# Side-chain requirements of a minibinder against a SmpA / OmlA family protein

The target is a SmpA / OmlA family protein from Sphingomonadales, or possibly one domain of it: MIRKLAIFAMLPAVAGCASTIPPPAPALPTAAQSALNDVAGLDLVMGKTARQLVRLFGNPRADVSEPPARKLQFSSGACILDAYLYPSPNGGENRVTHIDTRRSDGAVVDRVSCVNALRTR

The starting design is a 90-residue minibinder: SMRLKITIRFRDADGRPVSFTITTGGKEAVRVYLREQHRRFAAAAGEPPDPSLVEVSSLDPAEIKRVLQRFMRKFPDQAREHSVTVERLN

In silico complex, binder last:
């Protein structure tokens, strides 16, 4: 039981803003829908654990915990990749379910190109 | 190099405890994080973002804490009972 006689479901009726809390960032990543050529390059990162990403890209520039999500940010100077890691249905370590990429100057960057740039340092 | 651990805690509109943490050694990563949090709170409050509220000039823990506390006080319905810790790692 959430609240004993609080009970008055009326609280939910008044709260048109019950969903006004800040969502976890990974819940709403904007997936740039552009190049379908990204699929093969994305296999390098999709489904990976944090440990596997560190092996691929080295230490992240930022490590963000917003339970249940974790975001690892990697940068090669010109390319920034945010990897969003969530719990798997079977338990175990969080795994990448989404990524976002951008240039540090705000320009759009191809996701596969970004992954490749990060692999080379 | 120096790294920081920044934790913000608050209760959401439903009264649930929330704890967000970032670990980074980069000033730009801190600035991006602060702007992202501000954008999320502003959106939840139905207000336009004002990035001037979350500018930091350095990685000084005291400055970052003051900026975050001031920013979170602007959103009392979205960030109740907030607290901020900034810890130097190394």
């Amino acid at each position: 039981m959430i609240r004993k006689l609080a009970i008055f479901a009326m609280l939910p009726a008044v709260a048109g803003c019950a969903s006004t809390i800040p969502p976890p960032a990974p819940a709403l990543p904007t997936a740039a829908q552009s190049a379908l050529n990204d699929v093969a390059g994305l296999d390098l990162v999709m489904g990976k654990t944090a440990r596997q990403l560190v092996r691929l890209f080295g230490n992240p520039r930022a490590d963000v915990s917003e339970p249940p999500a974790r975001k690892l940010q990697f940068s090669s100077g010109a390319c920034i990749l945010d990897a969003y890691l969530y719990p798997s249905p079977n338990g175990g370590e969080n795994r990448v379910t989404h990524i976002d990429t951008r240039r540090s100057d705000g320009a759009v960057v191809d996701r596969v190109s970004c992954v490749n740039a990060l692999r080379t340092r | 190099s120096m790294r920081l651990k920044i934790t913000i805690r608050f209760r959401d509109a439903d009264g649930r405890p929330v704890s967000f943490t970032i670990t980074t050694g980069g000033k730009e990563a801190v600035r991006v994080y602060l702007r992202e949090q501000h954008r999320r709170f502003a959106a939840a409050a139905g207000e336009p973002p004002d990035p001037s509220l979350v500018e930091v000039s350095s990685l000084d823990p005291a400055e970052i804490k003051r900026v975050l506390q001031r920013f979170m006080r602007k959103f009392p319905d979205q960030a109740r009972e907030h607290s901020v810790t900034v810890e130097r790692l190394n």

The site centres on a target strand running from R61 to E66. The binder's second strand pairs with it, binder T21 and T23 forming backbone hydrogen bonds with target S65 and D63. The binder's first helix also meets this strand and reaches a proline-rich stretch around target P22. All structures and outcomes here are computed predictions, unsupported by any measurement of affinity. Each step mutates the current lead, which is initially the starting design.

## 1. Y33W

With Y33W, in the binder's first helix, the modelled interface deteriorates. The tyrosine rests against target V64, whereas the tryptophan variant cannot be placed reliably. The larger indole may not fit between helix and target strand.

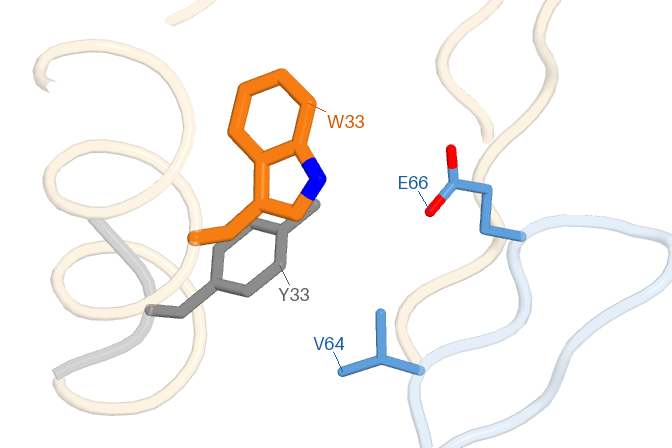
Binder mutation Y33W, with the old side chain in gray, the new one in orange, and target V64 and E66 in blue. Each close-up shows one of several predicted models, with close polar atoms joined by dashes; a bond that most other predictions lack is treated as absent in the text.

## 2. Q78Y

The modelled interface deteriorates when a binder loop receives Q78Y. The glutamine only grazes target T20 and P22, and tyrosine leaves the binding arrangement uncertain. Such marginal contacts do not explain the loss.

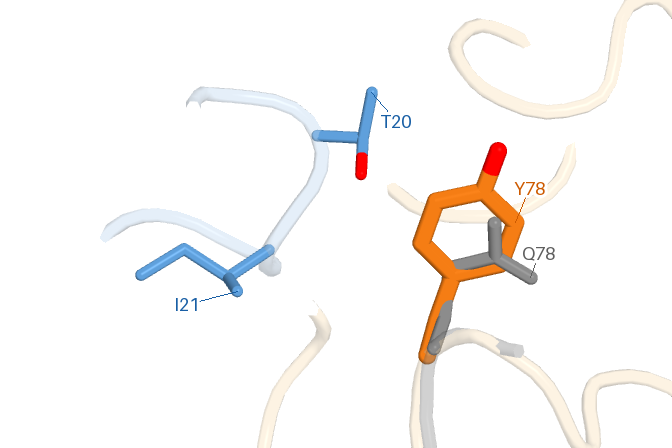
Q78Y overlaid on the earlier pose, beside target T20 and I21.

## 3. R40W

R40W, in the first helix, causes the modelled interface to deteriorate. The arginine forms a salt bridge with target E66, hydrogen-bonds to the backbone of target P23 and lies against P24. The variant has no dependable pose, plausibly because tryptophan lacks arginine's charge and flexible reach.

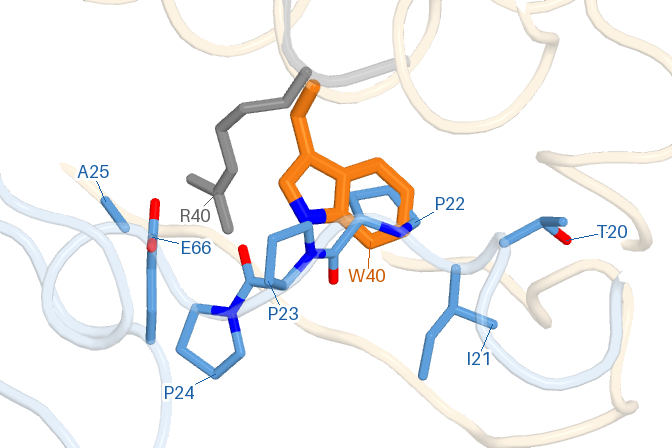
R40W overlaid on the earlier pose, with target T20 to A25 and E66.

## 4. A44Y

A turn further along the helix, A44Y brings a deterioration of the modelled interface. Alanine brushes target T20, I21 and P22; with tyrosine, no clear docking emerges. There may be too little room here for a ring.

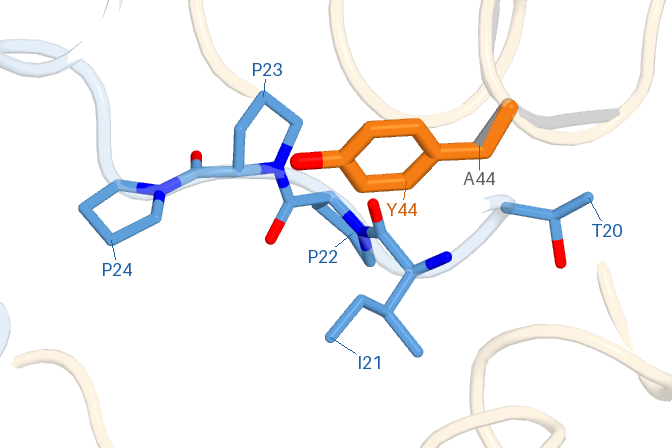
A44Y superposed on the earlier pose, alongside target T20 to P24.

## 5. R40S

Under R40S the modelled interface deteriorates. Serine is too short to reproduce the arginine's links to target P23, P24 and E66, and the binder's placement becomes unreliable. Since both a small and a bulky replacement fare worse, losing the arginine is a likelier cause than crowding.

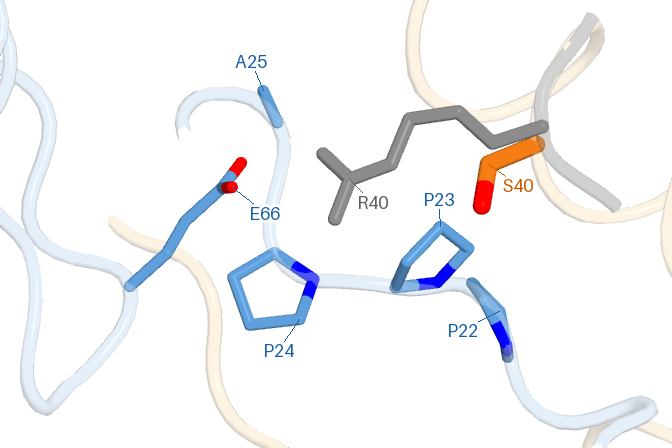
R40S superposed on the earlier pose, with target P22 to A25 and E66.

## 6. F20R

F20R, in the binder's second strand, improves the modelled interface greatly and is carried forward. Phenylalanine lies against target E66; arginine keeps that contact and adds a salt bridge. The pose shifts, and binder F10, E36 and Q37 lose their respective contacts with target P22, K71 and E66. The gain despite these losses suggests that a polar side chain suits the target carboxylate better than a hydrophobic ring.

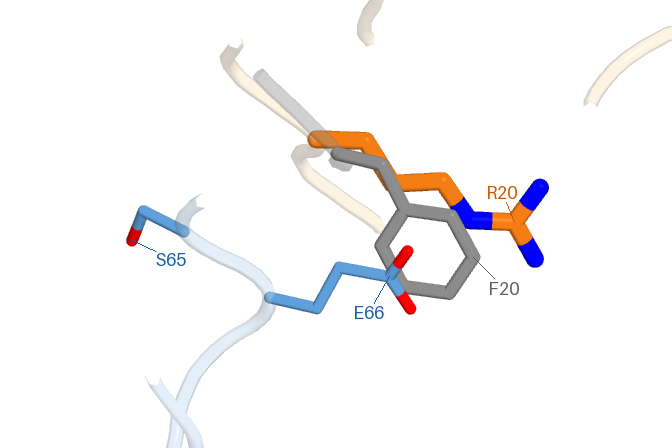
F20R beside target S65 and E66.

## 7. I22Y

The modelled interface deteriorates sharply with I22Y, on the same binder strand. Isoleucine nestles against target A62 and V64, while the tyrosine variant finds no trustworthy pose. A long aromatic side chain probably overfills this small hydrophobic patch beside the paired backbones.

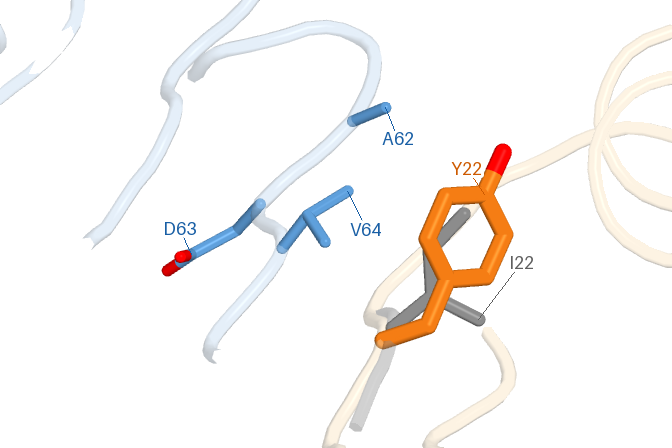
I22Y laid onto the earlier pose, with target A62, D63 and V64.

## 8. G26D

The loop mutation G26D yields a large improvement in the modelled interface and joins the current lead. Glycine has no persistent target contact, but aspartate lies against target R61 and forms a salt bridge with it. This appears to extend the interface past the end of the strand pairing, through packing as well as complementary charge.

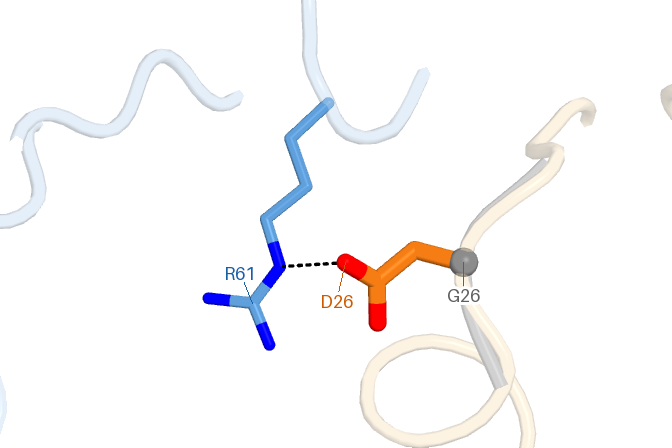
G26D beside target R61, with the old binder laid onto the new pose.

## 9. V32E

With V32E, in the first helix, the modelled interface improves, and the mutation is retained. Valine makes no lasting contact, whereas the longer glutamate forms salt bridges with target R61 and R102. Binder A29 also settles against target R61. A polar side chain able to reach these arginines seems to suit the position.

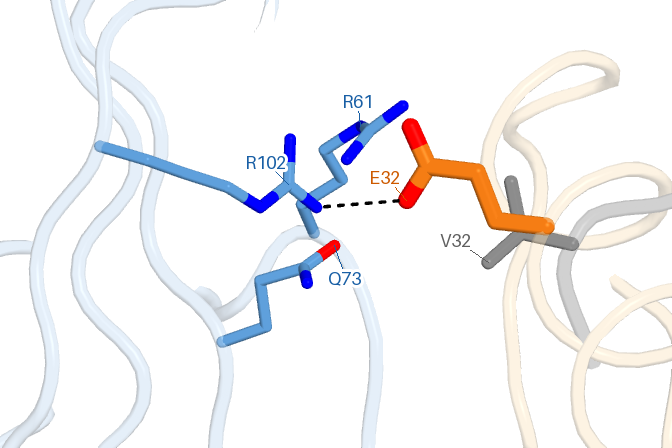
V32E with target R61, Q73 and R102.

## 10. I22K

I22K makes the modelled interface deteriorate severely. The isoleucine's packing against target A62 and V64 gives way to an undefined pose. Lysine would bring a charge onto a nonpolar patch and, like tyrosine, lacks isoleucine's compact, branched shape.

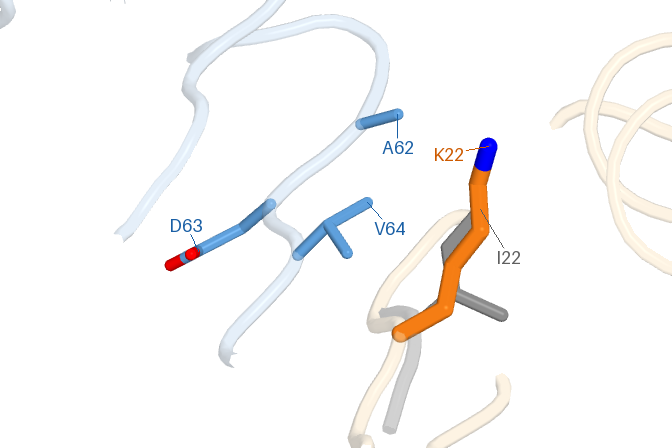
I22K opposite target A62, D63 and V64.

## 11. E32P

After E32P, the modelled interface deteriorates. The salt bridges to target R61 and R102 disappear, proline makes no stable contact in their place, and the binder shifts. Lacking an amide hydrogen, proline may also disturb the helix.

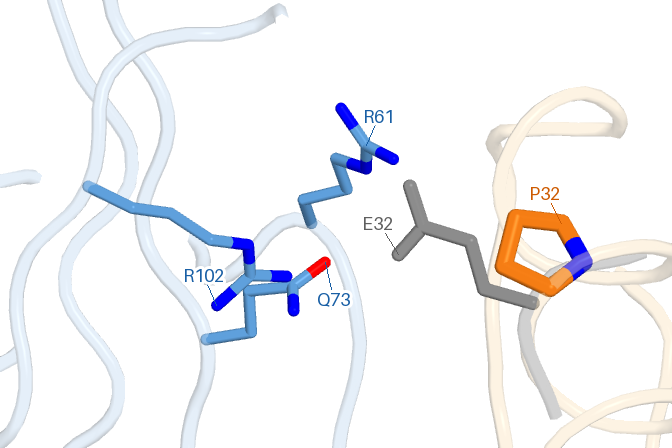
E32P with target R61, Q73 and R102.

## 12. I22W

A marked deterioration of the modelled interface follows I22W. Tryptophan still touches target V64 but loses target A62 as the pose moves. Together with tyrosine and lysine, it suggests that this position depends on a close aliphatic fit that extra bulk cannot replace.

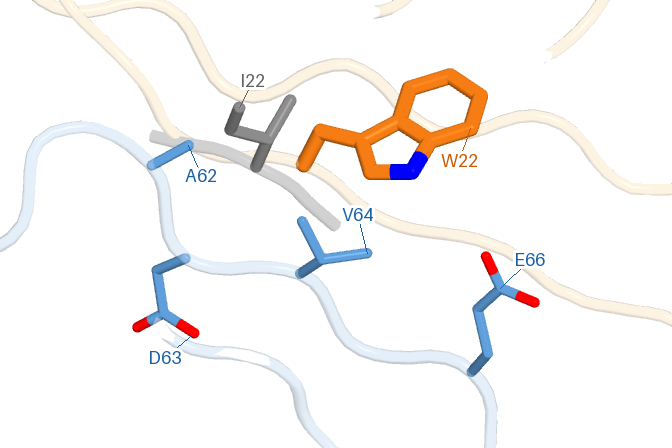
I22W opposite target A62, D63, V64 and E66.

## 13. A45Y

A45Y leaves the modelled interface essentially unchanged and is not adopted. Neither residue at this first-helix position engages the target consistently, which probably explains why tyrosine is tolerated here but not at neighbouring binder position 44.

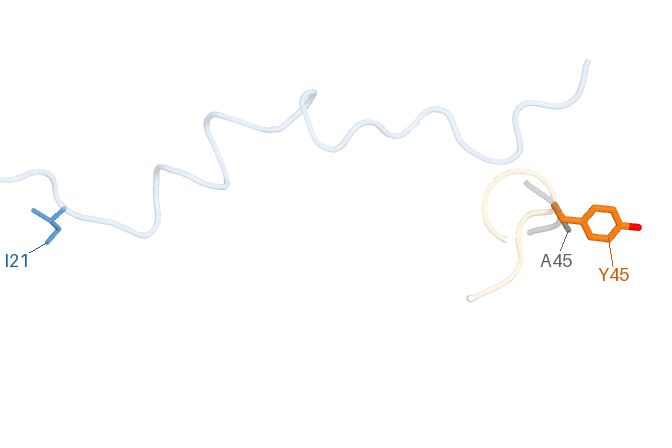
A45Y shown with target I21.

## 14. E28W

The modelled interface holds about level with E28W, in the first helix, so the current lead stands. Glutamate only skims target R61, and tryptophan finds no regular partner. In the shifted pose, binder E32 gains a hydrogen bond to target Q73 while binder D26 loses its salt bridge to target R61. These changes may offset each other, or that bridge may be only part of the aspartate's value.

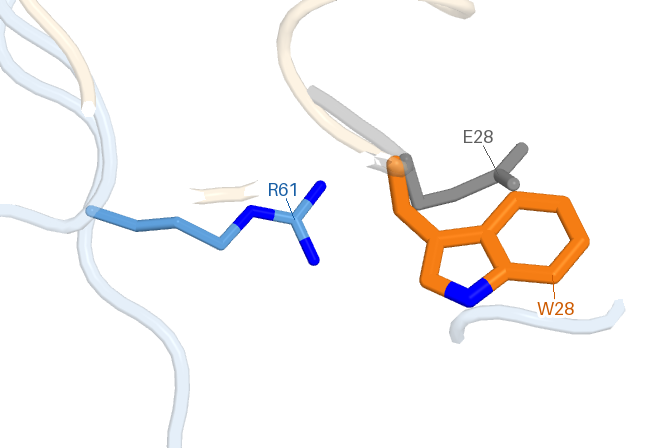
E28W shown with target R61.

## 15. R20H

R20H makes little difference to the modelled interface, and arginine stays. Histidine remains against target E66 in a shifted pose, without the salt bridge. The advantage over phenylalanine may therefore owe more to polar packing than to the ion pair itself.

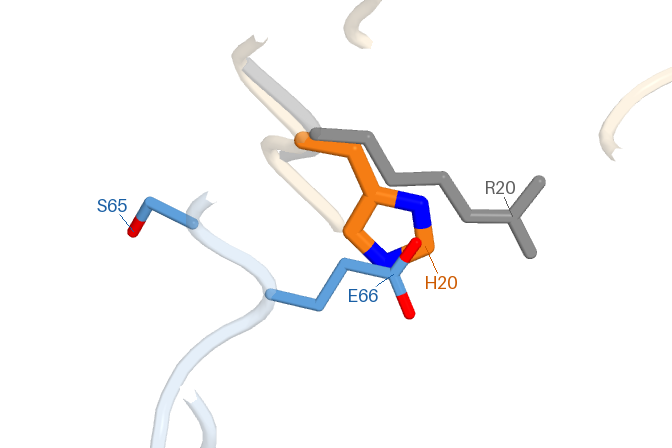
R20H beside target S65 and E66.

## 16. E32H

With E32H the modelled interface is much the same, and glutamate is kept. Histidine trades the salt bridges with target R61 and R102 for packing against R102; the pose adjusts, and binder E36 regains its salt bridge with target K71. Negative charge at binder position 32 thus seems dispensable when other contacts compensate.

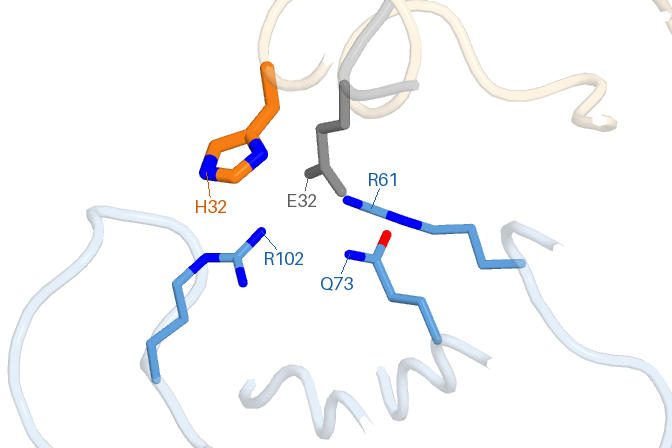
E32H with target R61, Q73 and R102.

## 17. A29Q

A29Q, in the first helix, causes the modelled interface to deteriorate steeply. Alanine sits against target R61; glutamine keeps that contact, reaches target A62 and hydrogen-bonds to target Q73. However, the binder moves, its I22 parts from target A62, and its E32 loses the salt bridges to target R61 and R102. The longer side chain apparently makes its own contacts at the expense of more valuable ones.

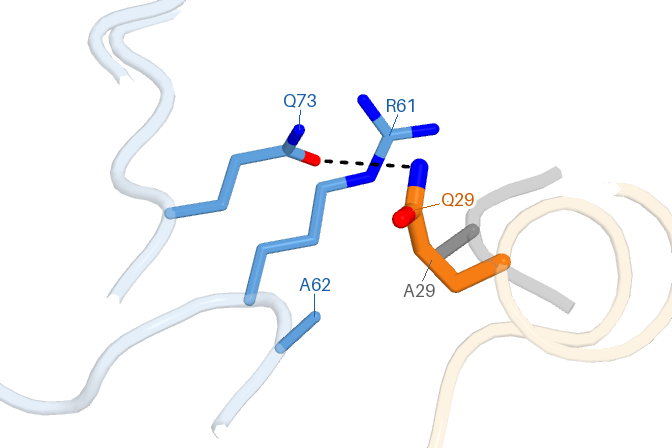
A29Q among target R61, A62 and Q73.

## The resulting design and what the target favors

The best design carries F20R, G26D and V32E: SMRLKITIRFRDADGRPVSRTITTGDKEAVREYLREQHRRFAAAAGEPPDPSLVEVSSLDPAEIKRVLQRFMRKFPDQAREHSVTVERLN

Its interface is predicted with confidence and is greatly improved over the starting model.

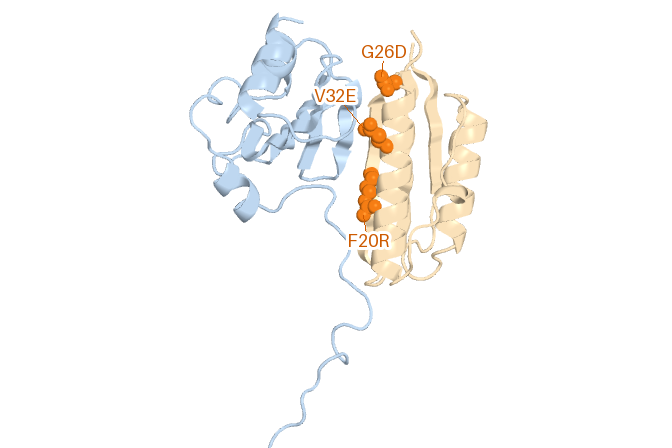
The final complex, with the target in pale blue, the binder in pale orange, and the side chains changed by F20R, G26D and V32E as orange spheres.

The predictions favor a binder that pairs with the target strand through the backbones of its T21 and T23, while its T24 hydrogen-bonds to the backbone of target R61. The hydrophobic centre is best served by a compact isoleucine at binder position 22, against target A62 and V64, with binder Y33 also covering V64.

The flanks call for polar side chains. At target E66, the models prefer arginine at binder position 40 and arginine or histidine at 20. Around target R61 and R102, they prefer aspartate at binder position 26, glutamate or histidine at 32, and a small alanine at 29.

The predictions weigh most heavily against aromatic bulk or lysine at binder position 22 and glutamine at 29. They also disfavor replacing binder R40, and introducing proline at 32, tryptophan at 33, or tyrosine at 44 or 78.